Client: The target is a bacterial putative addiction module antidote protein: MATVNYQEGLLKRLEEPGYASEYLNEALKEDSQEIFMLALRDVAKAKGITIAAREANLNRETLYRMLSEKGNPNLSSLKKLLDTLGLTLSIGKKESAA

The starting binder is this nanobody: EVQLLESGGGEVQPGGSLRLSCAASGFTFSDYAMSWYRQAPGKQREWVSVITTGGNTYYAESVKGRFTISRDNAKNTLYLQMSSLRAEDTAVYYCAKEELGESGYEVYWGQGTLVTVKP

This is the structural model for those sequences.
């Protein structure tokens, strides 16, 4: 199977906060910070990097570095960014404890 | 060896309906979002619709209200119900498996099925 560039379609659907939330949560299932950071960058691109940076009170270059696959934002920065994207963090109970 | 086999394409009059099917194998179907793309002659392939693992559905604006995506996880089958078809819907439609990998977001698809809406 071959992959092709699908960025335009992906970015358009990521404008919907419901889809963006599911996209990020699916990335979290991979248990990889690198994959999650790539997903978060895609969601930020969909909103517009300049708009996201301004609303999170960050310059554009700082936001770009924070969203690299090697980025490691602190919790405060992550919460601010998610808030500007129409999203929130929540803690779920781990269901496999039975 | 992801395999996606689309069927159900054909010719239809404007305002008509078609139902596309996609038989999937080679992966755990229920673990992945599944989508439809299409490619009209001379145009780039474009996203049409997606259904997530949780069953939520999303649509390109051009098809919203006219197309319905669904899945049957017991049968490893993805569907697209198309109604109120228009000439601009003429395209090869592709079933797609989507995942986010180390190299970014990846889409795997089959060979496609042709839908022709005759004026």
């Amino acid at each position: 199977m071959a992959t092709v560039n699908y960025q335009e379609g992906l970015l358009k659907r990521l404008e919907e906060p419901g889809y963006a939330s599911e996209y990020l949560n699916e990335a979290l299932k991979e248990d990889s910070q690198e994959i999650f950071m790539l997903a978060l960058r895609d969601v930020a691109k969909a909103k517009g990097i300049t708009i996201a940076a301004r609303e999170a009170n960050l310059n554009r270059e700082t936001l770009y570095r924070m969203l690299s696959e090697k980025g490691n934002p602190n919790l405060s920065s992550l919460k601010k960014l998610l808030d500007t994207l129409g999203l929130t963090l929540s803690i779920g109970k781990k269901e496999s404890a039975a | 060896e992801v395999q996606l086999l689309e069927s159900g394409g054909g010719e239809v009059q404007p305002g008509g309906s078609l139902r596309l099917s996609c038989a999937a194998s080679g992966f755990t179907f229920s673990d992945y979002a599944m989508s439809w793309y299409r490619q009209a002659p001379g145009k780039q392939r474009e996203w049409v619709s997606v259904i997530t693992t949780g069953g939520n559905t999303y649509y390109a604006e051009s098809v919203k209200g006219r197309f319905t995506i669904s899945r049957d996880n017991a049968k490893n089958t993805l569907y697209l119900q198309m109604s109120s078809l228009r000439a601009e819907d003429t395209a090869v439609y592709y079933c797609a498996k989507e995942e986010l990998g180390e190299s970014g977001y990846e889409v795997y698809w089959g060979q496609g099925t042709l839908v022709t809406v005759k004026p």

Where is the site?

Consultant: It spans the target's N-terminal strand and helical residues including Arg13, Tyr19, Glu22, Tyr23 and Ile35. Numbering is sequential along each chain, with no antibody scheme. All structures and binding effects here are predictions, and experiments might disagree.

Client: The first round puts p.Leu100His in the binder's CDR3. The start has no reliable placement, so Leu100's contacts are unknown. Is the substitution neutral for binding?

Consultant: No, it's predicted to be highly beneficial, and this becomes the parent sequence, the one we build on. His100 hydrogen-bonds to the target's Tyr23 backbone and rests against Tyr23, Glu26, Ala27 and Ile35. A ring that both packs and hydrogen-bonds probably anchors the loop.

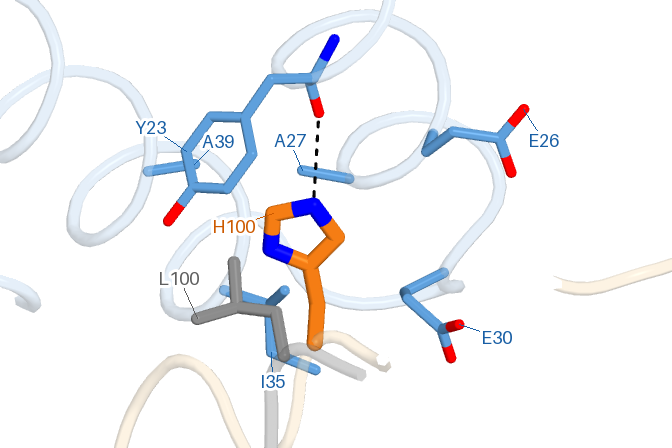
Binder p.Leu100His, old side chain gray and new orange, with target Tyr23, Glu26, Ala27 and Ile35 in blue. The close-ups each come from a single predicted structure, whose polar contacts are dashed; the text counts only contacts that most of the models share.

Client: Suppose p.His100Phe replaces that histidine, and p.Gly101Gln a glycine that grazes target Ile35. Would the binder be poorer?

Consultant: Yes, poorer in the prediction. Phe100 keeps the packing and adds target Glu30 and Ala39, while Gln101 only grazes Ile35. Losing histidine's hydrogen bond may be the cost, but either substitution could be responsible.

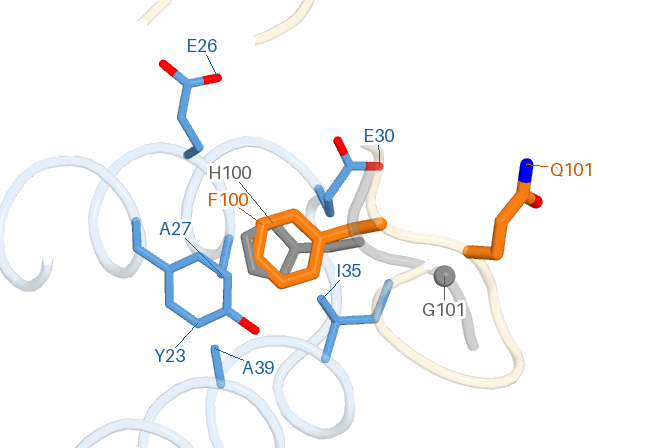
Binder p.His100Phe and p.Gly101Gln with target Tyr23, Glu30, Ile35 and Ala39.

Client: Binder Gly104 just brushes target Leu38. Does p.Gly104Leu weaken the interaction?

Consultant: Yes, the modelled interaction weakens. Leu104 finds no lasting partner and the binder shifts. Despite new hydrogen bonds elsewhere, its His100 leaves target Ile35, and its Tyr105 leaves target Leu10 and Tyr23. The loop may need glycine's smallness or flexibility.

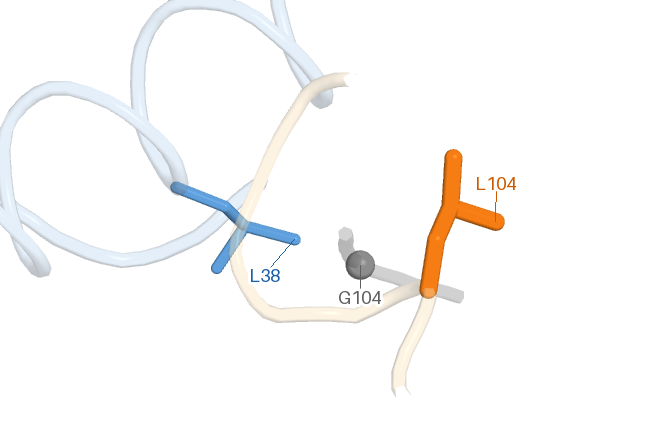
Binder p.Gly104Leu with target Leu38.

Client: We are deciding what to keep. Should p.Gly101Tyr, at the glycine skimming target Ile35, bind worse than the parent sequence?

Consultant: Yes, far worse, by prediction. Tyr101 also just skims Ile35, so contacts don't explain it. Perhaps the loop needs a backbone shape that glycine adopts more easily.

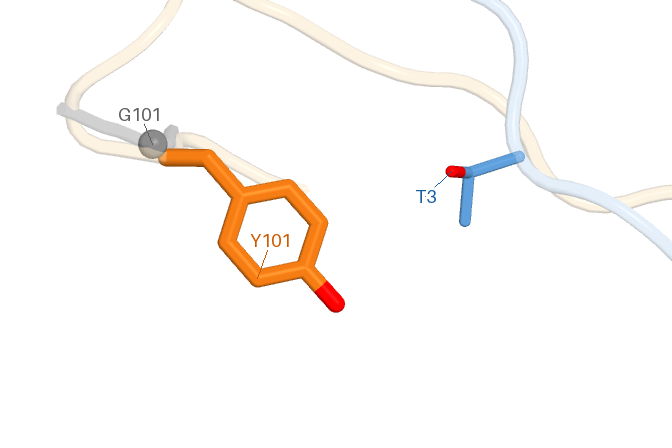
Binder p.Gly101Tyr with target Thr3.

Client: In CDR2, Gly54 scarcely reaches target Glu22; in CDR3, Tyr105 lies against target Leu10 and Tyr23. Would p.Gly54Arg with p.Tyr105Phe make a stronger or weaker candidate?

Consultant: Stronger, the predictions suggest, and both join the parent sequence. Their own contacts persist, while binder Tyr37 gains a hydrogen bond to target Arg13, and binder Tyr58 moves one from the backbone of target Tyr19 to that of Gly18. Arginine may complement the acidic helix, and phenylalanine may suit the hydrophobic patch, but neither is isolated.

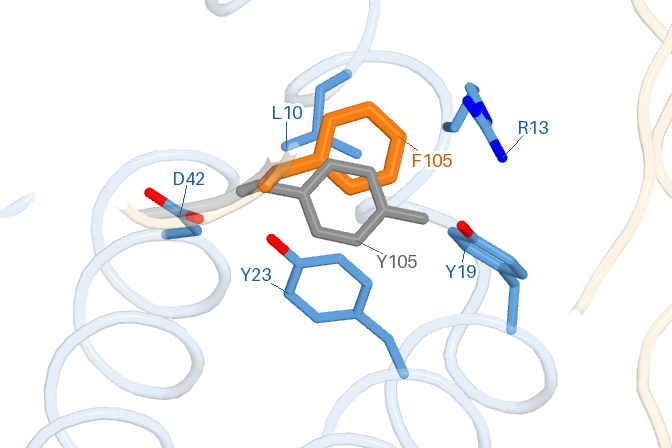
Binder p.Tyr105Phe with target Leu10, Arg13, Tyr19 and Tyr23.

Client: Binder Tyr108, in CDR3, leans on target Ala2. Is p.Tyr108Thr neutral?

Consultant: Yes, about neutral as computed, so the parent sequence stays. Thr108 touches target Met1 instead, apparently an even trade.

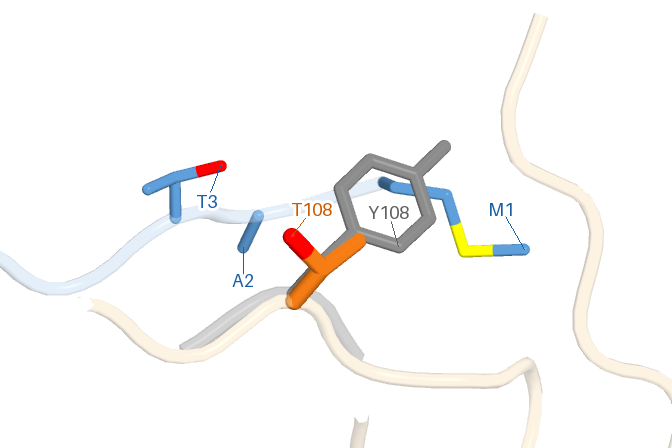
Binder p.Tyr108Thr with target Met1, Ala2 and Thr3.

Client: Binder Gly101 brushes target Ile35, and binder Glu106 sits against target Thr3. Suppose p.Gly101Glu and p.Glu106Asp were present. Would binding be poorer?

Consultant: Yes, it's expected to be poorer. Glu101 still hardly meets Ile35, though Asp106 contacts target Thr3, Val4 and Asn5 and hydrogen-bonds to the backbone of the latter two. Losing Gly101 may outweigh those gains, in keeping with p.Gly101Tyr.

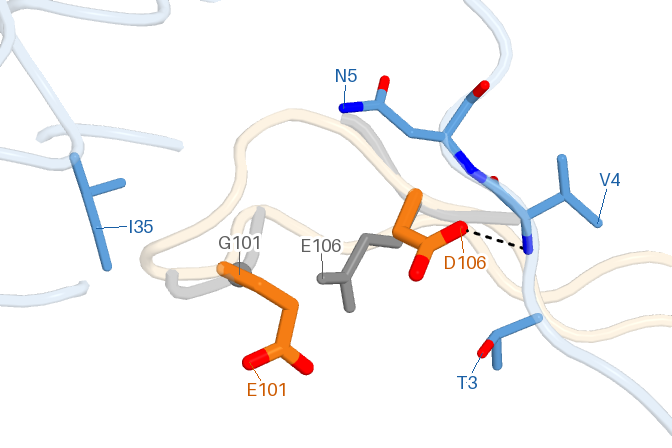
Binder p.Gly101Glu and p.Glu106Asp with target Thr3, Val4, Asn5 and Ile35.

Client: In CDR2, Tyr58 covers target Glu16, Gly18 and Tyr19, hydrogen-bonding to Glu22 and the Gly18 backbone. Binder Tyr108 touches target Ala2. Does p.Tyr58Trp with p.Tyr108Thr weaken the interaction?

Consultant: No, the predicted interaction tightens, and both are carried forward. Trp58 covers the same three residues without those bonds, and Thr108 meets target Met1 and hydrogen-bonds to Thr3. The binder's Gln44 and Trp47 backbone gain bonds to target Tyr6 and Glu8, respectively. Since p.Tyr108Thr alone is neutral, tryptophan's broader ring probably drives the gain.

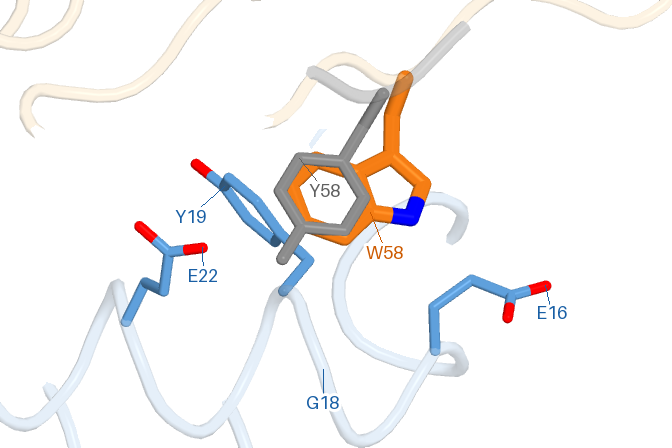
Binder p.Tyr58Trp with target Glu16, Gly18, Tyr19 and Glu22.

Client: Binder Phe105 nestles among target Tyr6, Leu10 and Tyr23, its backbone bonding to Asn5. Binder Glu106 lies along target Thr3 and Val4. Should p.Phe105Tyr with p.Glu106Val bind worse than the parent sequence?

Consultant: Yes, worse in the model. Tyr105 retains Leu10 and Tyr23 and pairs backbones with Tyr6, while Val106 adds Asn5. However, the binder's framework loses hydrogen bonds to target Tyr6 and Arg13, which may explain the drop.

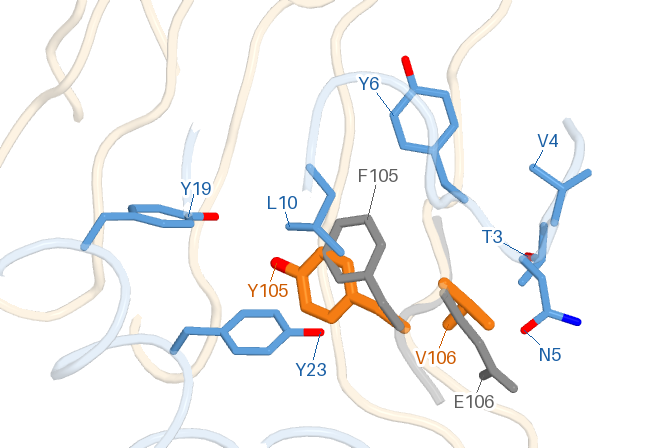
Binder p.Phe105Tyr and p.Glu106Val with target Val4, Asn5, Tyr6, Leu10 and Tyr23.

Client: Binder Trp58 spans target Glu16, Gly18 and Tyr19. Would p.Trp58Leu be a stronger or weaker candidate?

Consultant: Weaker, as predicted. Leu58 keeps Glu16 and Tyr19 but trades Gly18 for target Arg13. A flat ring probably fits better over the helix surface that glycine leaves exposed.

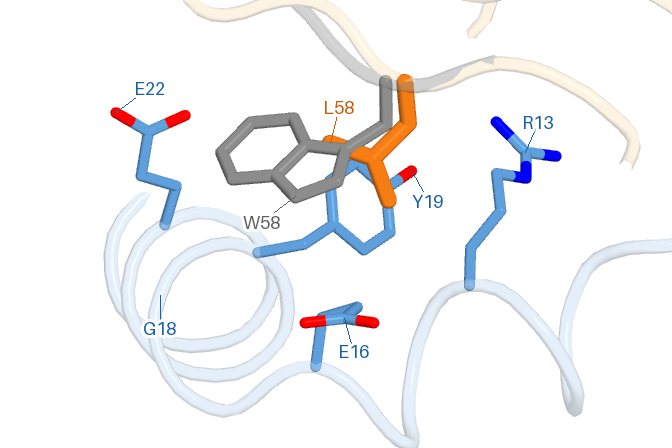
Binder p.Trp58Leu with target Arg13, Glu16, Gly18 and Tyr19.

Client: Binder His100 bonds to target Tyr23's backbone amid Glu26, Ala27 and Ile35; binder Thr108 engages target Met1 and Thr3. What does restoring the originals, p.His100Leu and p.Thr108Tyr, do to affinity?

Consultant: It reduces predicted affinity. Leu100 touches only Tyr23 and Ala27, Tyr108 touches Thr3, and neither hydrogen-bonds. Earlier rounds point to histidine as the larger loss.

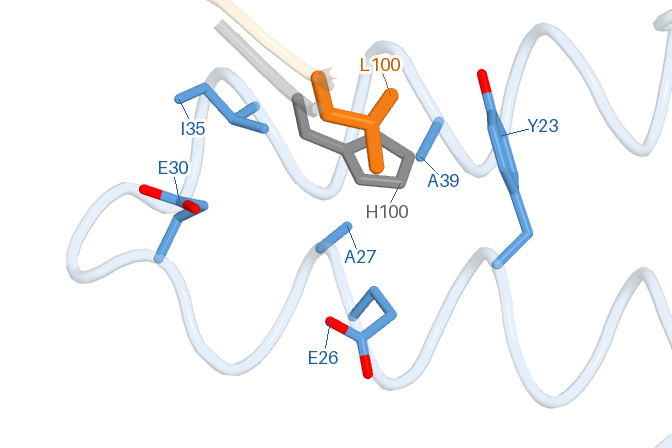
Binder p.His100Leu with target Tyr23, Glu26, Ala27 and Ile35.

Client: Binder Ser103 bonds through its backbone to target Asn5, and binder Glu106 contacts target Thr3 and Val4. Is p.Ser103Ala with p.Glu106Tyr neutral?

Consultant: No, it's computed to be severely detrimental. The binder can't be placed reliably, leaving no contacts to interpret. Either substitution might disturb how CDR3 meets the target's strand.

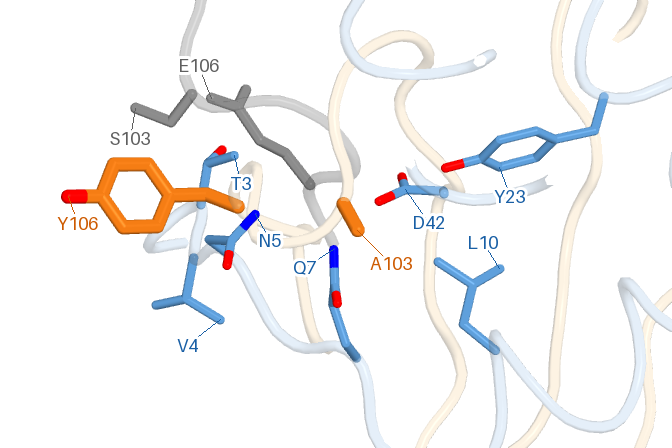
Binder p.Ser103Ala and p.Glu106Tyr, overlaid on the parent's pose, with target Thr3, Val4 and Asn5.

Client: In CDR2, Asn56 hydrogen-bonds to target Glu22, while binder Gly101 skims target Ile35 and Leu38. With p.Asn56Ser and p.Gly101Pro, would the binder be poorer?

Consultant: Yes, much poorer by prediction, again with no dependable placement. Proline may distort the loop, and serine may fall short of Glu22; their effects can't be separated.

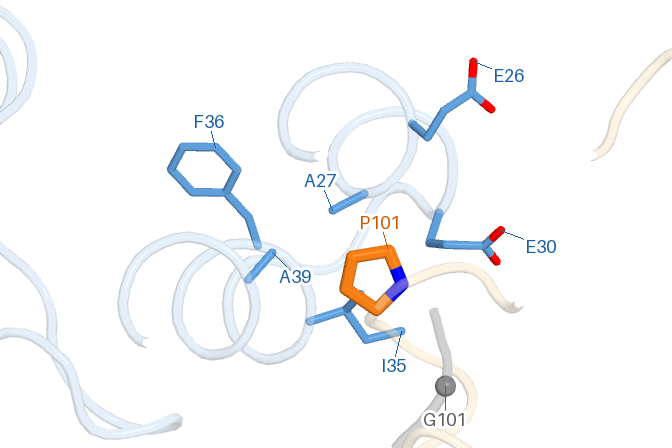
Binder p.Gly101Pro, overlaid on the parent's pose, with target Glu26, Glu30 and Ile35.

Client: Binder Phe105 engages target Asn5, Tyr6, Leu10 and Tyr23, and binder Glu106 meets target Thr3 and Val4. Does p.Phe105Ile with p.Glu106Pro weaken the interaction?

Consultant: Yes, it greatly weakens the modelled interaction. The binder moves: Ile105 merely brushes Tyr6, Pro106 has no stable contact, and framework bonds to target Tyr6 and Arg13 give way to other contacts. Losing the ring and constraining the backbone could both contribute.

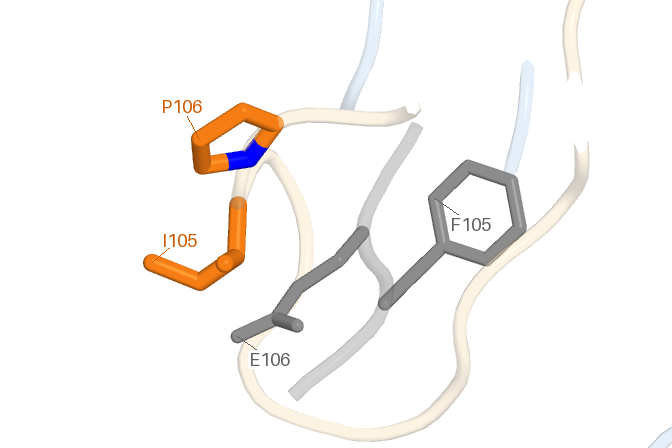
Binder p.Phe105Ile and p.Glu106Pro, with the parent overlaid on the new pose and no target residue near enough to draw.

Client: Binder Glu106 rests on target Thr3 and Val4, and binder Thr108 touches target Met1 and bonds to Thr3. Should p.Glu106Tyr with p.Thr108Ile bind worse than the parent sequence?

Consultant: Yes, it's expected to bind worse. Tyr106 keeps only Thr3, and Ile108 touches Met1 and Thr3 without a hydrogen bond. Bonds to target Asn5, Tyr6 and Glu8 also disappear, suggesting a looser fit along the strand.

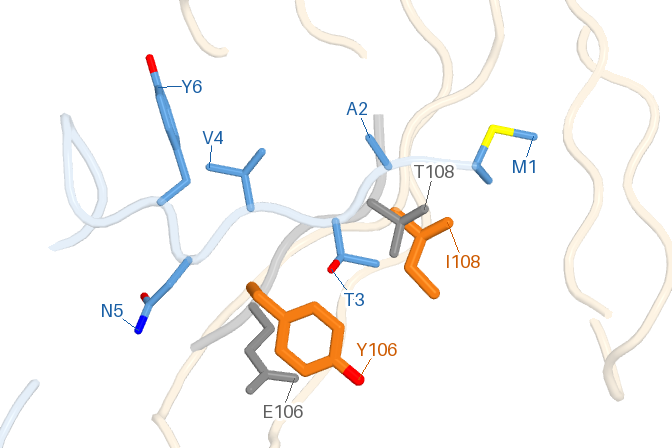
Binder p.Glu106Tyr and p.Thr108Ile with target Met1 through Tyr6.

Client: In CDR1, Asp31 hardly reaches target Glu26; in CDR2, Val50 presses on target Tyr19. Would p.Asp31Pro with p.Val50Tyr be stronger or weaker?

Consultant: Much weaker, the predictions suggest. Both positions keep their partners, but binder Thr52 loses target Tyr19, and framework bonds to target Tyr6 and Glu8 are lost. Tyrosine may crowd the interface, or proline may reshape CDR1.

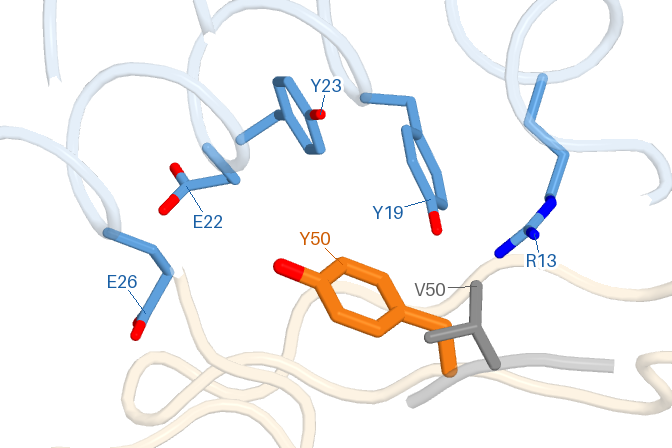
Binder p.Val50Tyr with target Arg13, Tyr19, Glu22 and Tyr23.

Client: Which design comes out best overall?

Consultant: The one carrying p.Gly54Arg, p.Tyr58Trp, p.Leu100His, p.Tyr105Phe and p.Tyr108Thr: EVQLLESGGGEVQPGGSLRLSCAASGFTFSDYAMSWYRQAPGKQREWVSVITTRGNTWYAESVKGRFTISRDNAKNTLYLQMSSLRAEDTAVYYCAKEEHGESGFEVTWGQGTLVTVKP

It is predicted to bind far better than the start, with moderate confidence in the interface.

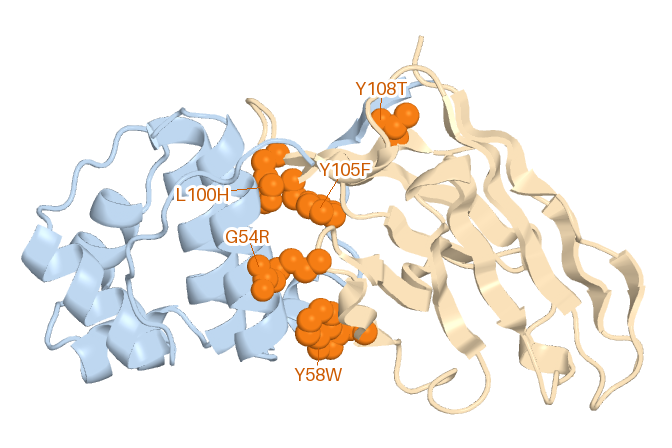
The final complex, target pale blue and binder pale orange, with side chains that differ from the start as orange spheres.

Client: What does this target want from a binder?

Consultant: The predictions favor rings against its helices: histidine at binder position 100, packing and bonding to target Tyr23; tryptophan at 58, over target Gly18 and Tyr19; and, less certainly, phenylalanine at 105, against target Tyr6, Leu10 and Tyr23.

They also favor polar partners for its charges. Binder Thr52, Thr53, Arg54 and Asn56 face target Glu22 and Glu26, while binder Tyr37 and Glu98 hold target Arg13, the latter by a salt bridge. Binder Val107 pairs backbones with target Val4, and the framework surrounds target Tyr6. Binder position 108 accepts threonine or tyrosine.

They disfavor replacing binder Gly101 or Gly104, however little these touch. On evidence from paired substitutions only, they also favor keeping binder Glu106 and a small residue at 50, and avoiding new prolines in the loops. Extra contacts alone don't ensure better predicted binding.